Editing a minibinder against a tRNA-modifying enzyme

The target was bacterial queuine tRNA-ribosyltransferase.

Target sequence: MFQFKLLKEDPHSRARRGRLETPHGTIETPIFMPVGTHGAVKAMTPAQVEETEAQIILSNTYHLHLKPGEGLVKKAGGLHKFMNWKRPILTDSGGFQVFSLPKKRIGDDGVHFRHELTGEEIFLGPKEAMQIENDLGADIIMAFDECIPYPTTHDYAAKSVKKTIRWAESCLKHHARDDQALFGIVQGGVYEDLRRECAETLTAMNFPGYAIGGVSVGEGLDLLKQVVEYTEPFMPKNKPRYLMGVGLPEDILESIERGMDMFDCVIPTRYARSATLFTKRGKIRLTNRNFRRDFFPVDPSCDCYCCRNFTRAYLHHLYNANEILSATLAAIHNVRFYLNMVAGARAAIEAGDYLRFKEDFLGEYLPSKK

Starting minibinder: MDLSDAELEEVLRRLGSMNASARERSYREFQAAASDEILMRLFLVWRALVASPAGREMLREWARR

Structure prediction before any mutation:
Amino acid sequence: MFQFKLLKEDPHSRARRGRLETPHGTIETPIFMPVGTHGAVKAMTPAQVEETEAQIILSNTYHLHLKPGEGLVKKAGGLHKFMNWKRPILTDSGGFQVFSLPKKRIGDDGVHFRHELTGEEIFLGPKEAMQIENDLGADIIMAFDECIPYPTTHDYAAKSVKKTIRWAESCLKHHARDDQALFGIVQGGVYEDLRRECAETLTAMNFPGYAIGGVSVGEGLDLLKQVVEYTEPFMPKNKPRYLMGVGLPEDILESIERGMDMFDCVIPTRYARSATLFTKRGKIRLTNRNFRRDFFPVDPSCDCYCCRNFTRAYLHHLYNANEILSATLAAIHNVRFYLNMVAGARAAIEAGDYLRFKEDFLGEYLPSKK
Amino acid sequence: MDLSDAELEEVLRRLGSMNASARERSYREFQAAASDEILMRLFLVWRALVASPAGREMLREWARR
């Protein structure tokens, strides 16, 4: 059973507090979803991910289709059982990954491409994506769409929006599970008229939730904010709103202000592997020699396992020694940082005070503009 | 600098009451003045302080500052 409840709107912004019920649990929004591309949040066990207080994770239909295949996952009892994750899962449709491939052939009913490792010809369209996502068994699944590149022409984007709409209809036709919520994806590039057209048409199809796709593809924060601002009014208030692939802490906080509920990004775990960790005072790079004898936690206000037990000096050593544990400890910290941030956002919306929360957070987090 | 564990706990409580920028600046000043032994003891006192459910709740309150 899927149900979204709008609990409160901030009186001075578009920020909103909500609750989403799913078969595998309740999600308090705004929420950040750690990314587990191949059915694992990189460097973390499910227990470690749970300890960060992650309510939902994201996995990738394209990658799981290629390896190990959805048929195997179905035989294992679905993705929750296969990866031993008991809380909600969202799977994307694989469209973004397929459309990023250098050699592909786009037809009316899907995309032909070749397996990166085997060279095998593969076809993926709305029907195939729905069958794959049905077999994986996630709580929330994304429609199969075309991700519009940046920059592109209005003419190209307009043709792509028509295709996305057709494929959304096909996804609805081929989606059969009552225990999954299929979200529609609003496309249109940076073009206000196309975003409006796409959003109005998709909402007439009455999806249980909607996403803004095709953002954070090189347009910059100013254009990202504009796209969210002029798309949001056409997204139903009584449905969850997912801003796909966003982002840095400041991107998330600006987008919460503009009415978005759900976010995903590889940044917390990717940065952890390259020794970049988030603190309330901004990012630090633990390979810097200044941390060699720094016996302070990464962030003393953080309650994660890493900050409770280890110093910056220890992590500095692990990175210099190329020890795999560095990625695990830093990923725990970075994921918890994002989850603490959005928990703070939820509390601020409940208090009617989101803008002050954002200003205080970013005032400490962002470097001086001088 | 010769500080007892109780004095080190007071240093931590003062740091926890500060915003992030003031906290980092004050820690750097302490770090410049203290021996490596004192700094490691500060961390051990901190770890003991936050090991309990009550200590973890205190951390959550500090994080809101």

All structures and binding effects described here were predicted by computation, and none is an experimental observation.

The first variant, Asn19Thr with Ala63Gly, outperformed the starting design in silico and became the template for further edits. The starting design had no reliable placement on the target. Now the binder's Gly63 backbone hydrogen-bonded to target Lys280, and Thr19 grazed target Glu364. Glycine's flexibility may have permitted that bond, although neither edit was tested alone.

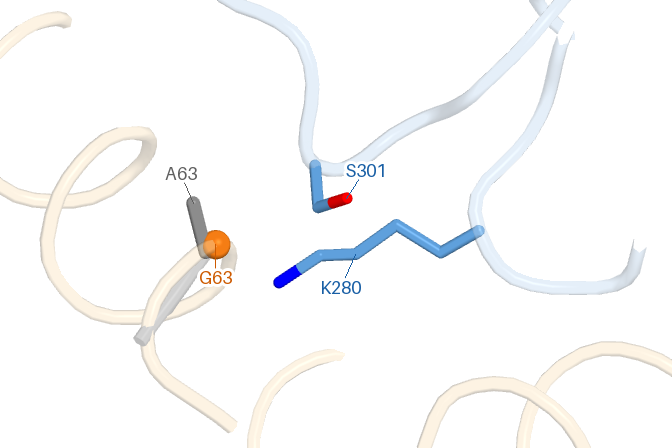
Ala63Gly near target Lys280 and Ser301, with the old side chain in gray, the new residue in orange and target residues in blue. These views use one predicted model apiece and draw its polar contacts as dashes; the description keeps to bonds found in a majority of the models.

Glu10Gln, Arg28Lys and Trp46Tyr together outperformed the template in silico and were kept. Tyr46 preserved tryptophan's packing against target Pro297 and Pro300, reached Arg308, and hydrogen-bonded to the target backbone at Pro300 and Cys307, a plausible benefit of its hydroxyl. Position 28 lost both a salt bridge to target Asp294 and a like-charge approach to Arg312, while position 10 made no lasting contact. Elsewhere, binder Arg60 gained a salt bridge to target Glu53.

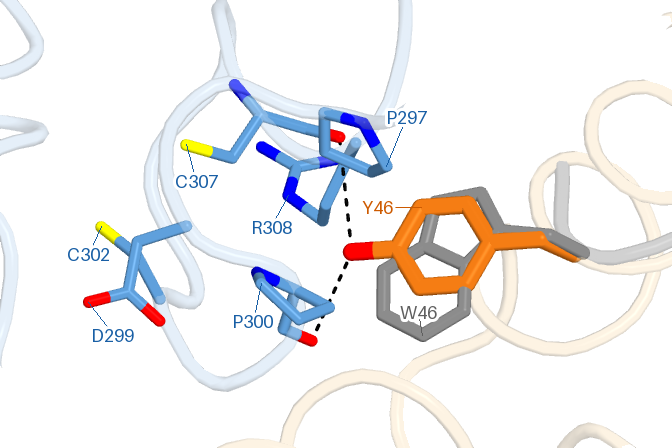
Trp46Tyr beside target Pro297, Pro300, Cys307 and Arg308.

A variant carrying Tyr46Phe, Leu59Ala and Gly63Ala underperformed badly in silico and was dropped. No dependable complex emerged. Phenylalanine lacked the tyrosine hydroxyl, alanine truncated a leucine that had lain against target Ser301, Cys302, Asp303 and Arg308, and the glycine beside target Lys280 was gone. Any of these losses could have mattered.

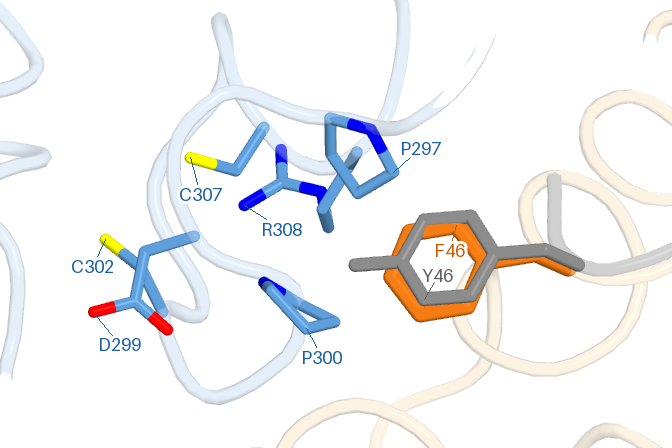
Tyr46Phe beside target Pro297, Pro300, Cys307 and Arg308.

With Arg47His, Val50Glu and Arg60Asn, the design greatly underperformed the template in silico and could not be placed with confidence. In the template, Arg47 had hydrogen-bonded to the backbone of target Asn309, Val50 had rested against target Arg308, and Arg60 had paired with target Glu53 and Asp303. Shortening both arginines while adding an acid may have suited this surface poorly.

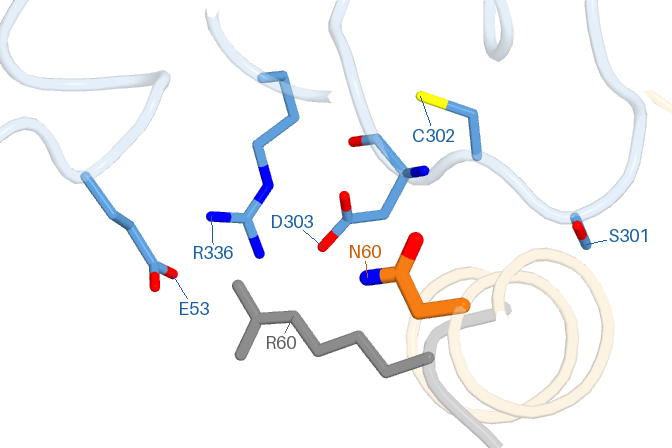
Arg60Asn, overlaid on the template's pose, near target Glu53, Asp303 and Arg336.

Next came Ser21Gly, Glu24Met and Tyr46Lys, which underperformed in silico by a wide margin, leaving no credible binding mode. Ser21 had hydrogen-bonded to target Glu364 and contacted Arg281, whereas Glu24 had only brushed the target. Lysine at 46 removed a ring from the target's prolines and might have brought positive charge near its Arg308.

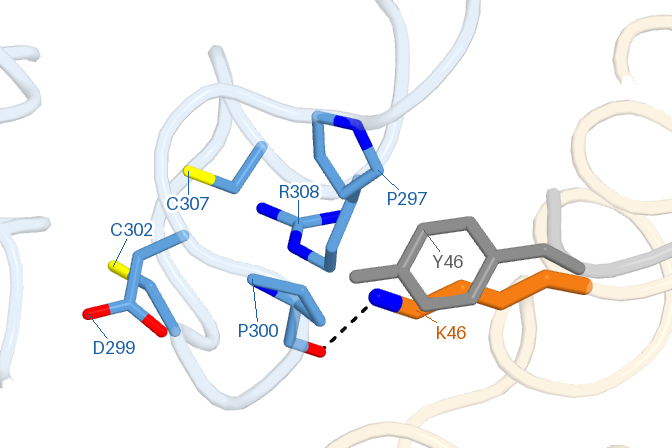
Tyr46Lys beside target Pro297, Pro300 and Arg308.

The combination of Glu24Lys, Leu39Ala and Arg60Glu also underperformed severely in silico, with its placement unresolved. Leu39 had leaned on target Phe295, but the charge reversals offered a likelier explanation. In particular, glutamate at 60 would have faced target Glu53 and Asp303, turning attraction into repulsion.

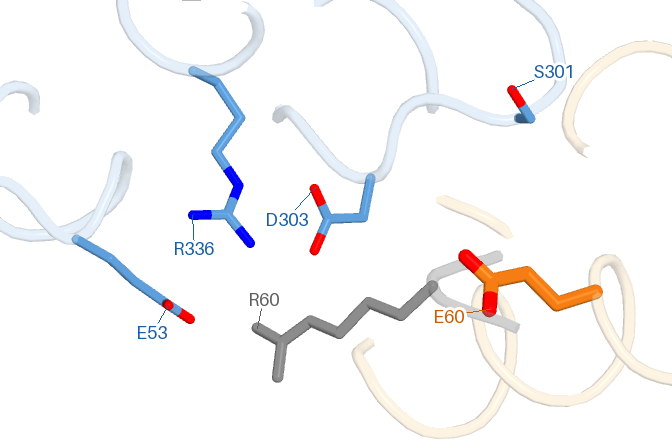
Arg60Glu, overlaid on the template's pose, near target Glu53, Asp303 and Arg336.

Thr19Arg paired with Phe43Ser heavily underperformed in silico and yielded no trustworthy complex. Thr19 had made only glancing contact, but Phe43 had nestled among target Pro297, Asn309, Phe310 and Thr311. A small, polar serine probably could not fill that space.

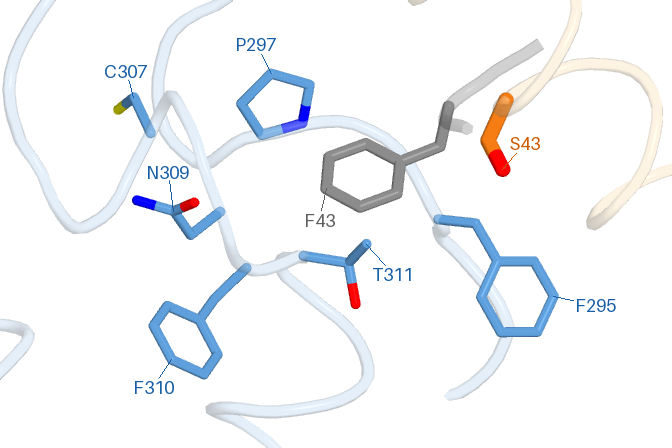
Phe43Ser among target Pro297, Asn309, Phe310 and Thr311.

The variant with Asp36Glu, Arg47Leu and Val50Trp underperformed sharply in silico, although it still adopted a defined pose. Glu36 retained the salt bridge to target Arg293 and the contact with Phe295. Leu47 gave up the hydrogen bond to target Asn309 and lay against Arg308, while Trp50 spanned target Arg308 and Asp303. Binder Ala20 and Ser21 also lost packing, so the changes at 47 and 50 may have shifted the fit. The template was retained.

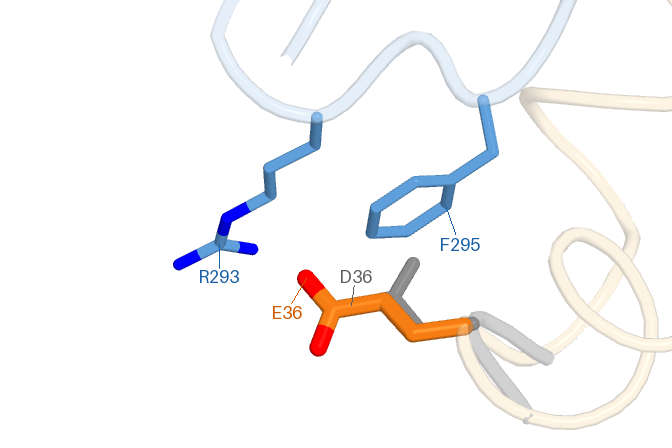
Asp36Glu beside target Arg293 and Phe295.

Leu39Gly, Leu44Asp and Ala48Arg gave a variant that outperformed the template in silico and replaced it. Gly39 kept only a trace of leucine's contact with target Phe295, and positions 44 and 48 engaged nothing steadily before or after. Elsewhere, binder Tyr27 settled against target Asp294, and binder Glu24 formed a salt bridge to target Arg312, while Tyr46 lost its bond to target Cys307. The same gains had appeared in the preceding variant, so the contacts did not explain the improvement.

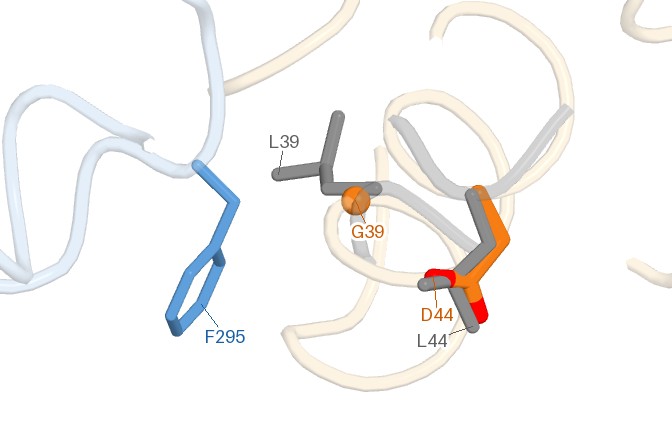
Leu39Gly and Leu44Asp, shown with target Phe295.

On this new template, Thr19Tyr, Gln31Asp and Gly63Gln underperformed drastically in silico, and no reliable pose remained. Gln31 had skimmed target Arg293 and Asp294, and an aspartate there might have been repelled by the latter. Glutamine at 63 could have disturbed the backbone bond to target Lys280, and tyrosine added bulk at the marginal position 19.

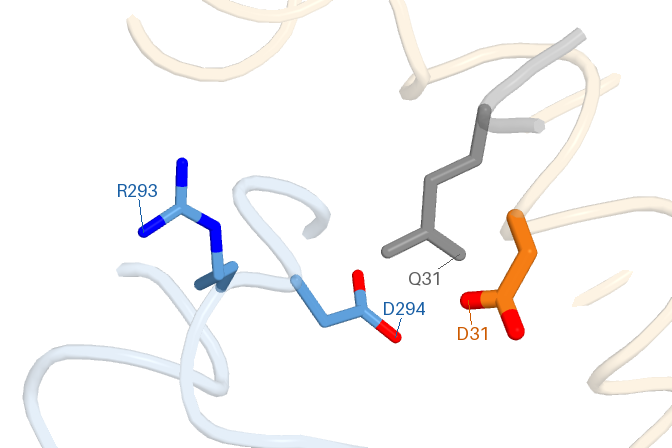
Gln31Asp, overlaid on the template's pose, near target Arg293 and Asp294.

When Phe43Ser was combined with Tyr46Trp, the variant greatly underperformed in silico and lacked a convincing placement. Tryptophan at 46 had covered target Pro297 and Pro300 in an earlier template, so suspicion fell mainly on the loss of the Phe43 ring, though the missing tyrosine hydroxyl may have contributed.

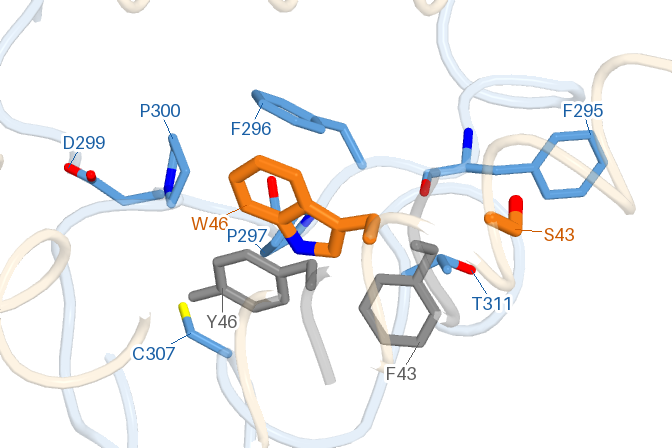
Tyr46Trp and Phe43Ser, overlaid on the template's pose, near target Pro297, Pro300 and Thr311.

Glu24Trp, Arg47Ser and Arg60Asn likewise underperformed by a large margin in silico, with no settled binding mode. In this template Glu24 formed salt bridges to target Arg281 and Arg312, which a bulky, neutral tryptophan could not replace. The other edits removed a faint contact at 47 and the ion pairs at 60, so the cause remained ambiguous.

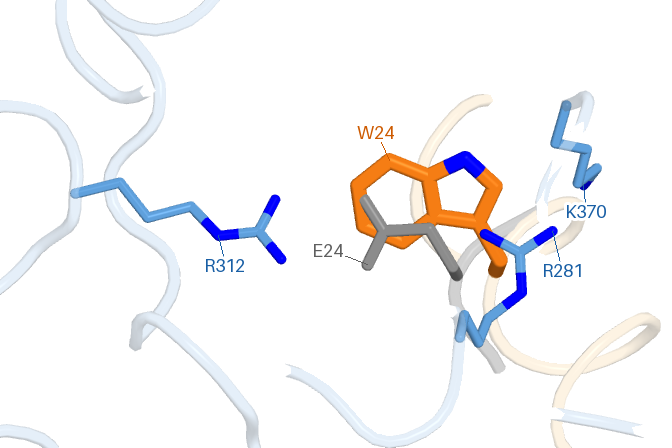
Glu24Trp near target Arg281, Arg312 and Lys370.

A variant bearing Tyr46Gly and Arg60Ile strongly underperformed in silico and could not be positioned reliably. Glycine left no side chain to cover target Pro297 and Pro300, and isoleucine would have set a nonpolar group beside target Glu53 and Asp303. Either change could have been costly.

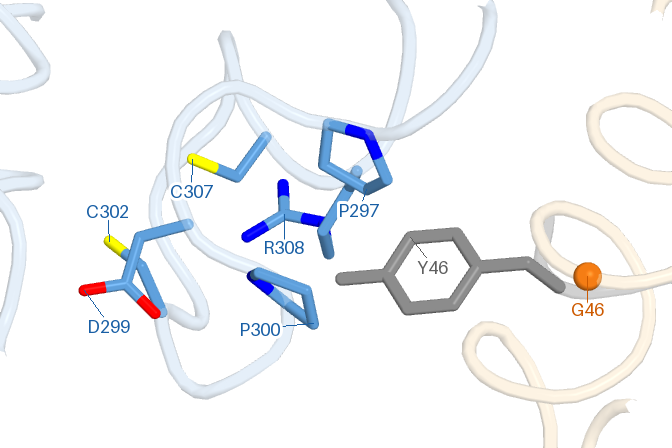
Tyr46Gly beside target Pro297 and Pro300.

Asp2Asn, Arg13Leu and Ile38Leu outperformed the template in silico and were carried forward. None of these positions held a steady target contact, before or after. Binder Leu59 gained packing against target Arg308, binder Glu24 no longer sat close to target Asp294, and binder Leu15 left target Phe296. The benefit was presumably indirect.

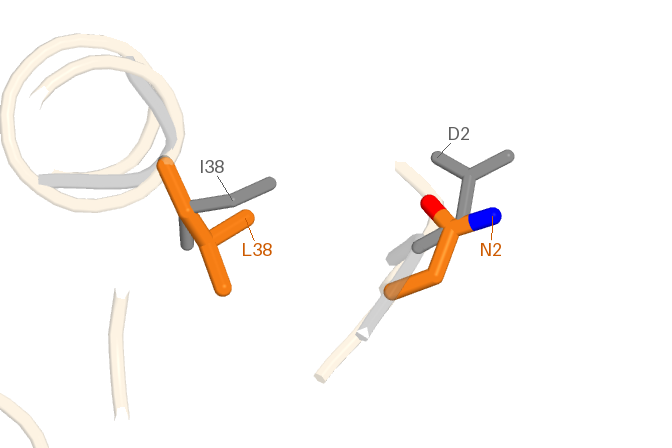
Asp2Asn and Ile38Leu, with no target residue near enough to be drawn.

With Leu49Met, Ala54Asn and Arg60Lys, the design roughly matched the template in silico and was not adopted. Positions 49 and 54 stayed out of the interface, and Lys60 lost arginine's salt bridges to target Glu53 and Asp303. Those bridges therefore seemed dispensable here, perhaps offset by a new hydrogen bond from binder Arg47 to target Asn309 and by binder Trp62 meeting target Pro300.

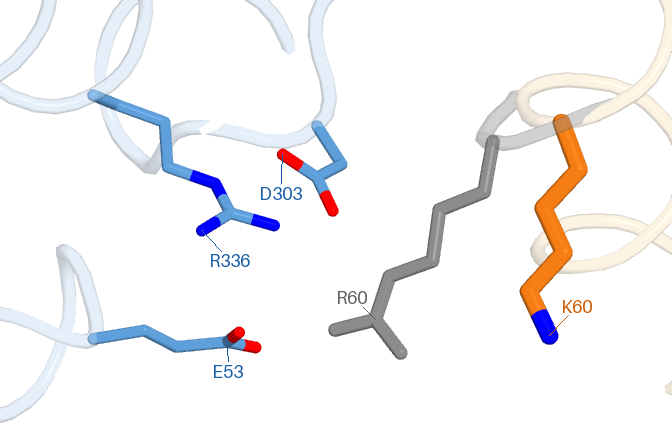
Arg60Lys near target Glu53, Asp303 and Arg336.

The best design thus carried Asp2Asn, Glu10Gln, Arg13Leu, Asn19Thr, Arg28Lys, Ile38Leu, Leu39Gly, Leu44Asp, Trp46Tyr, Ala48Arg and Ala63Gly. It far outperformed the starting design in silico, with a confidently predicted interface.

Final sequence: MNLSDAELEQVLLRLGSMTASARERSYKEFQAAASDELGMRLFDVYRRLVASPAGREMLREWGRR

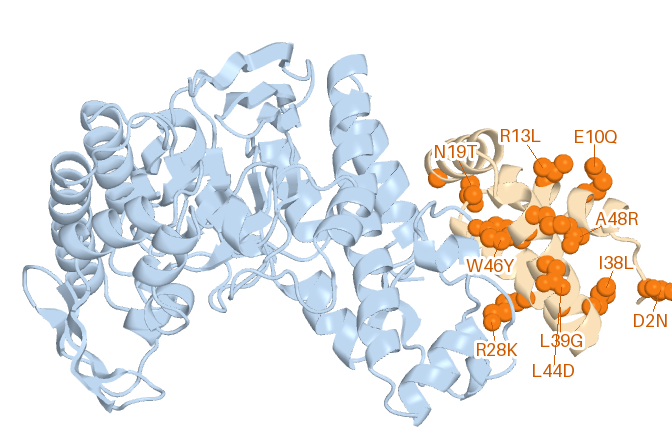
The final complex, with the target in pale blue, the binder in pale orange and side chains that differ from the start as orange spheres.

The predictions favored a binder that laid aromatic rings on the target's loops: Phe43 against target Pro297 and Phe310, and Tyr46 over target Pro297 and Pro300, with a hydrogen bond to the backbone. Nonpolar Val50 and Leu59 extended this patch to target Arg308. Around it, the favored design paired Glu24 with target Arg312, Lys28 with target Asp294, Asp36 with target Arg293, and Arg60 with target Glu53 and Asp303, although lysine was tolerated at 60. The small residues Ser21 and Gly63 hydrogen-bonded to target Glu364 and Lys280, respectively, and position 39 needed no side chain. The predictions disfavored variants that removed either ring, placed an acid at 31 or 60, enlarged Val50 or Gly63, or replaced Thr19, Glu24 or Arg47. Because the edits always came in groups, each of these preferences remained an inference.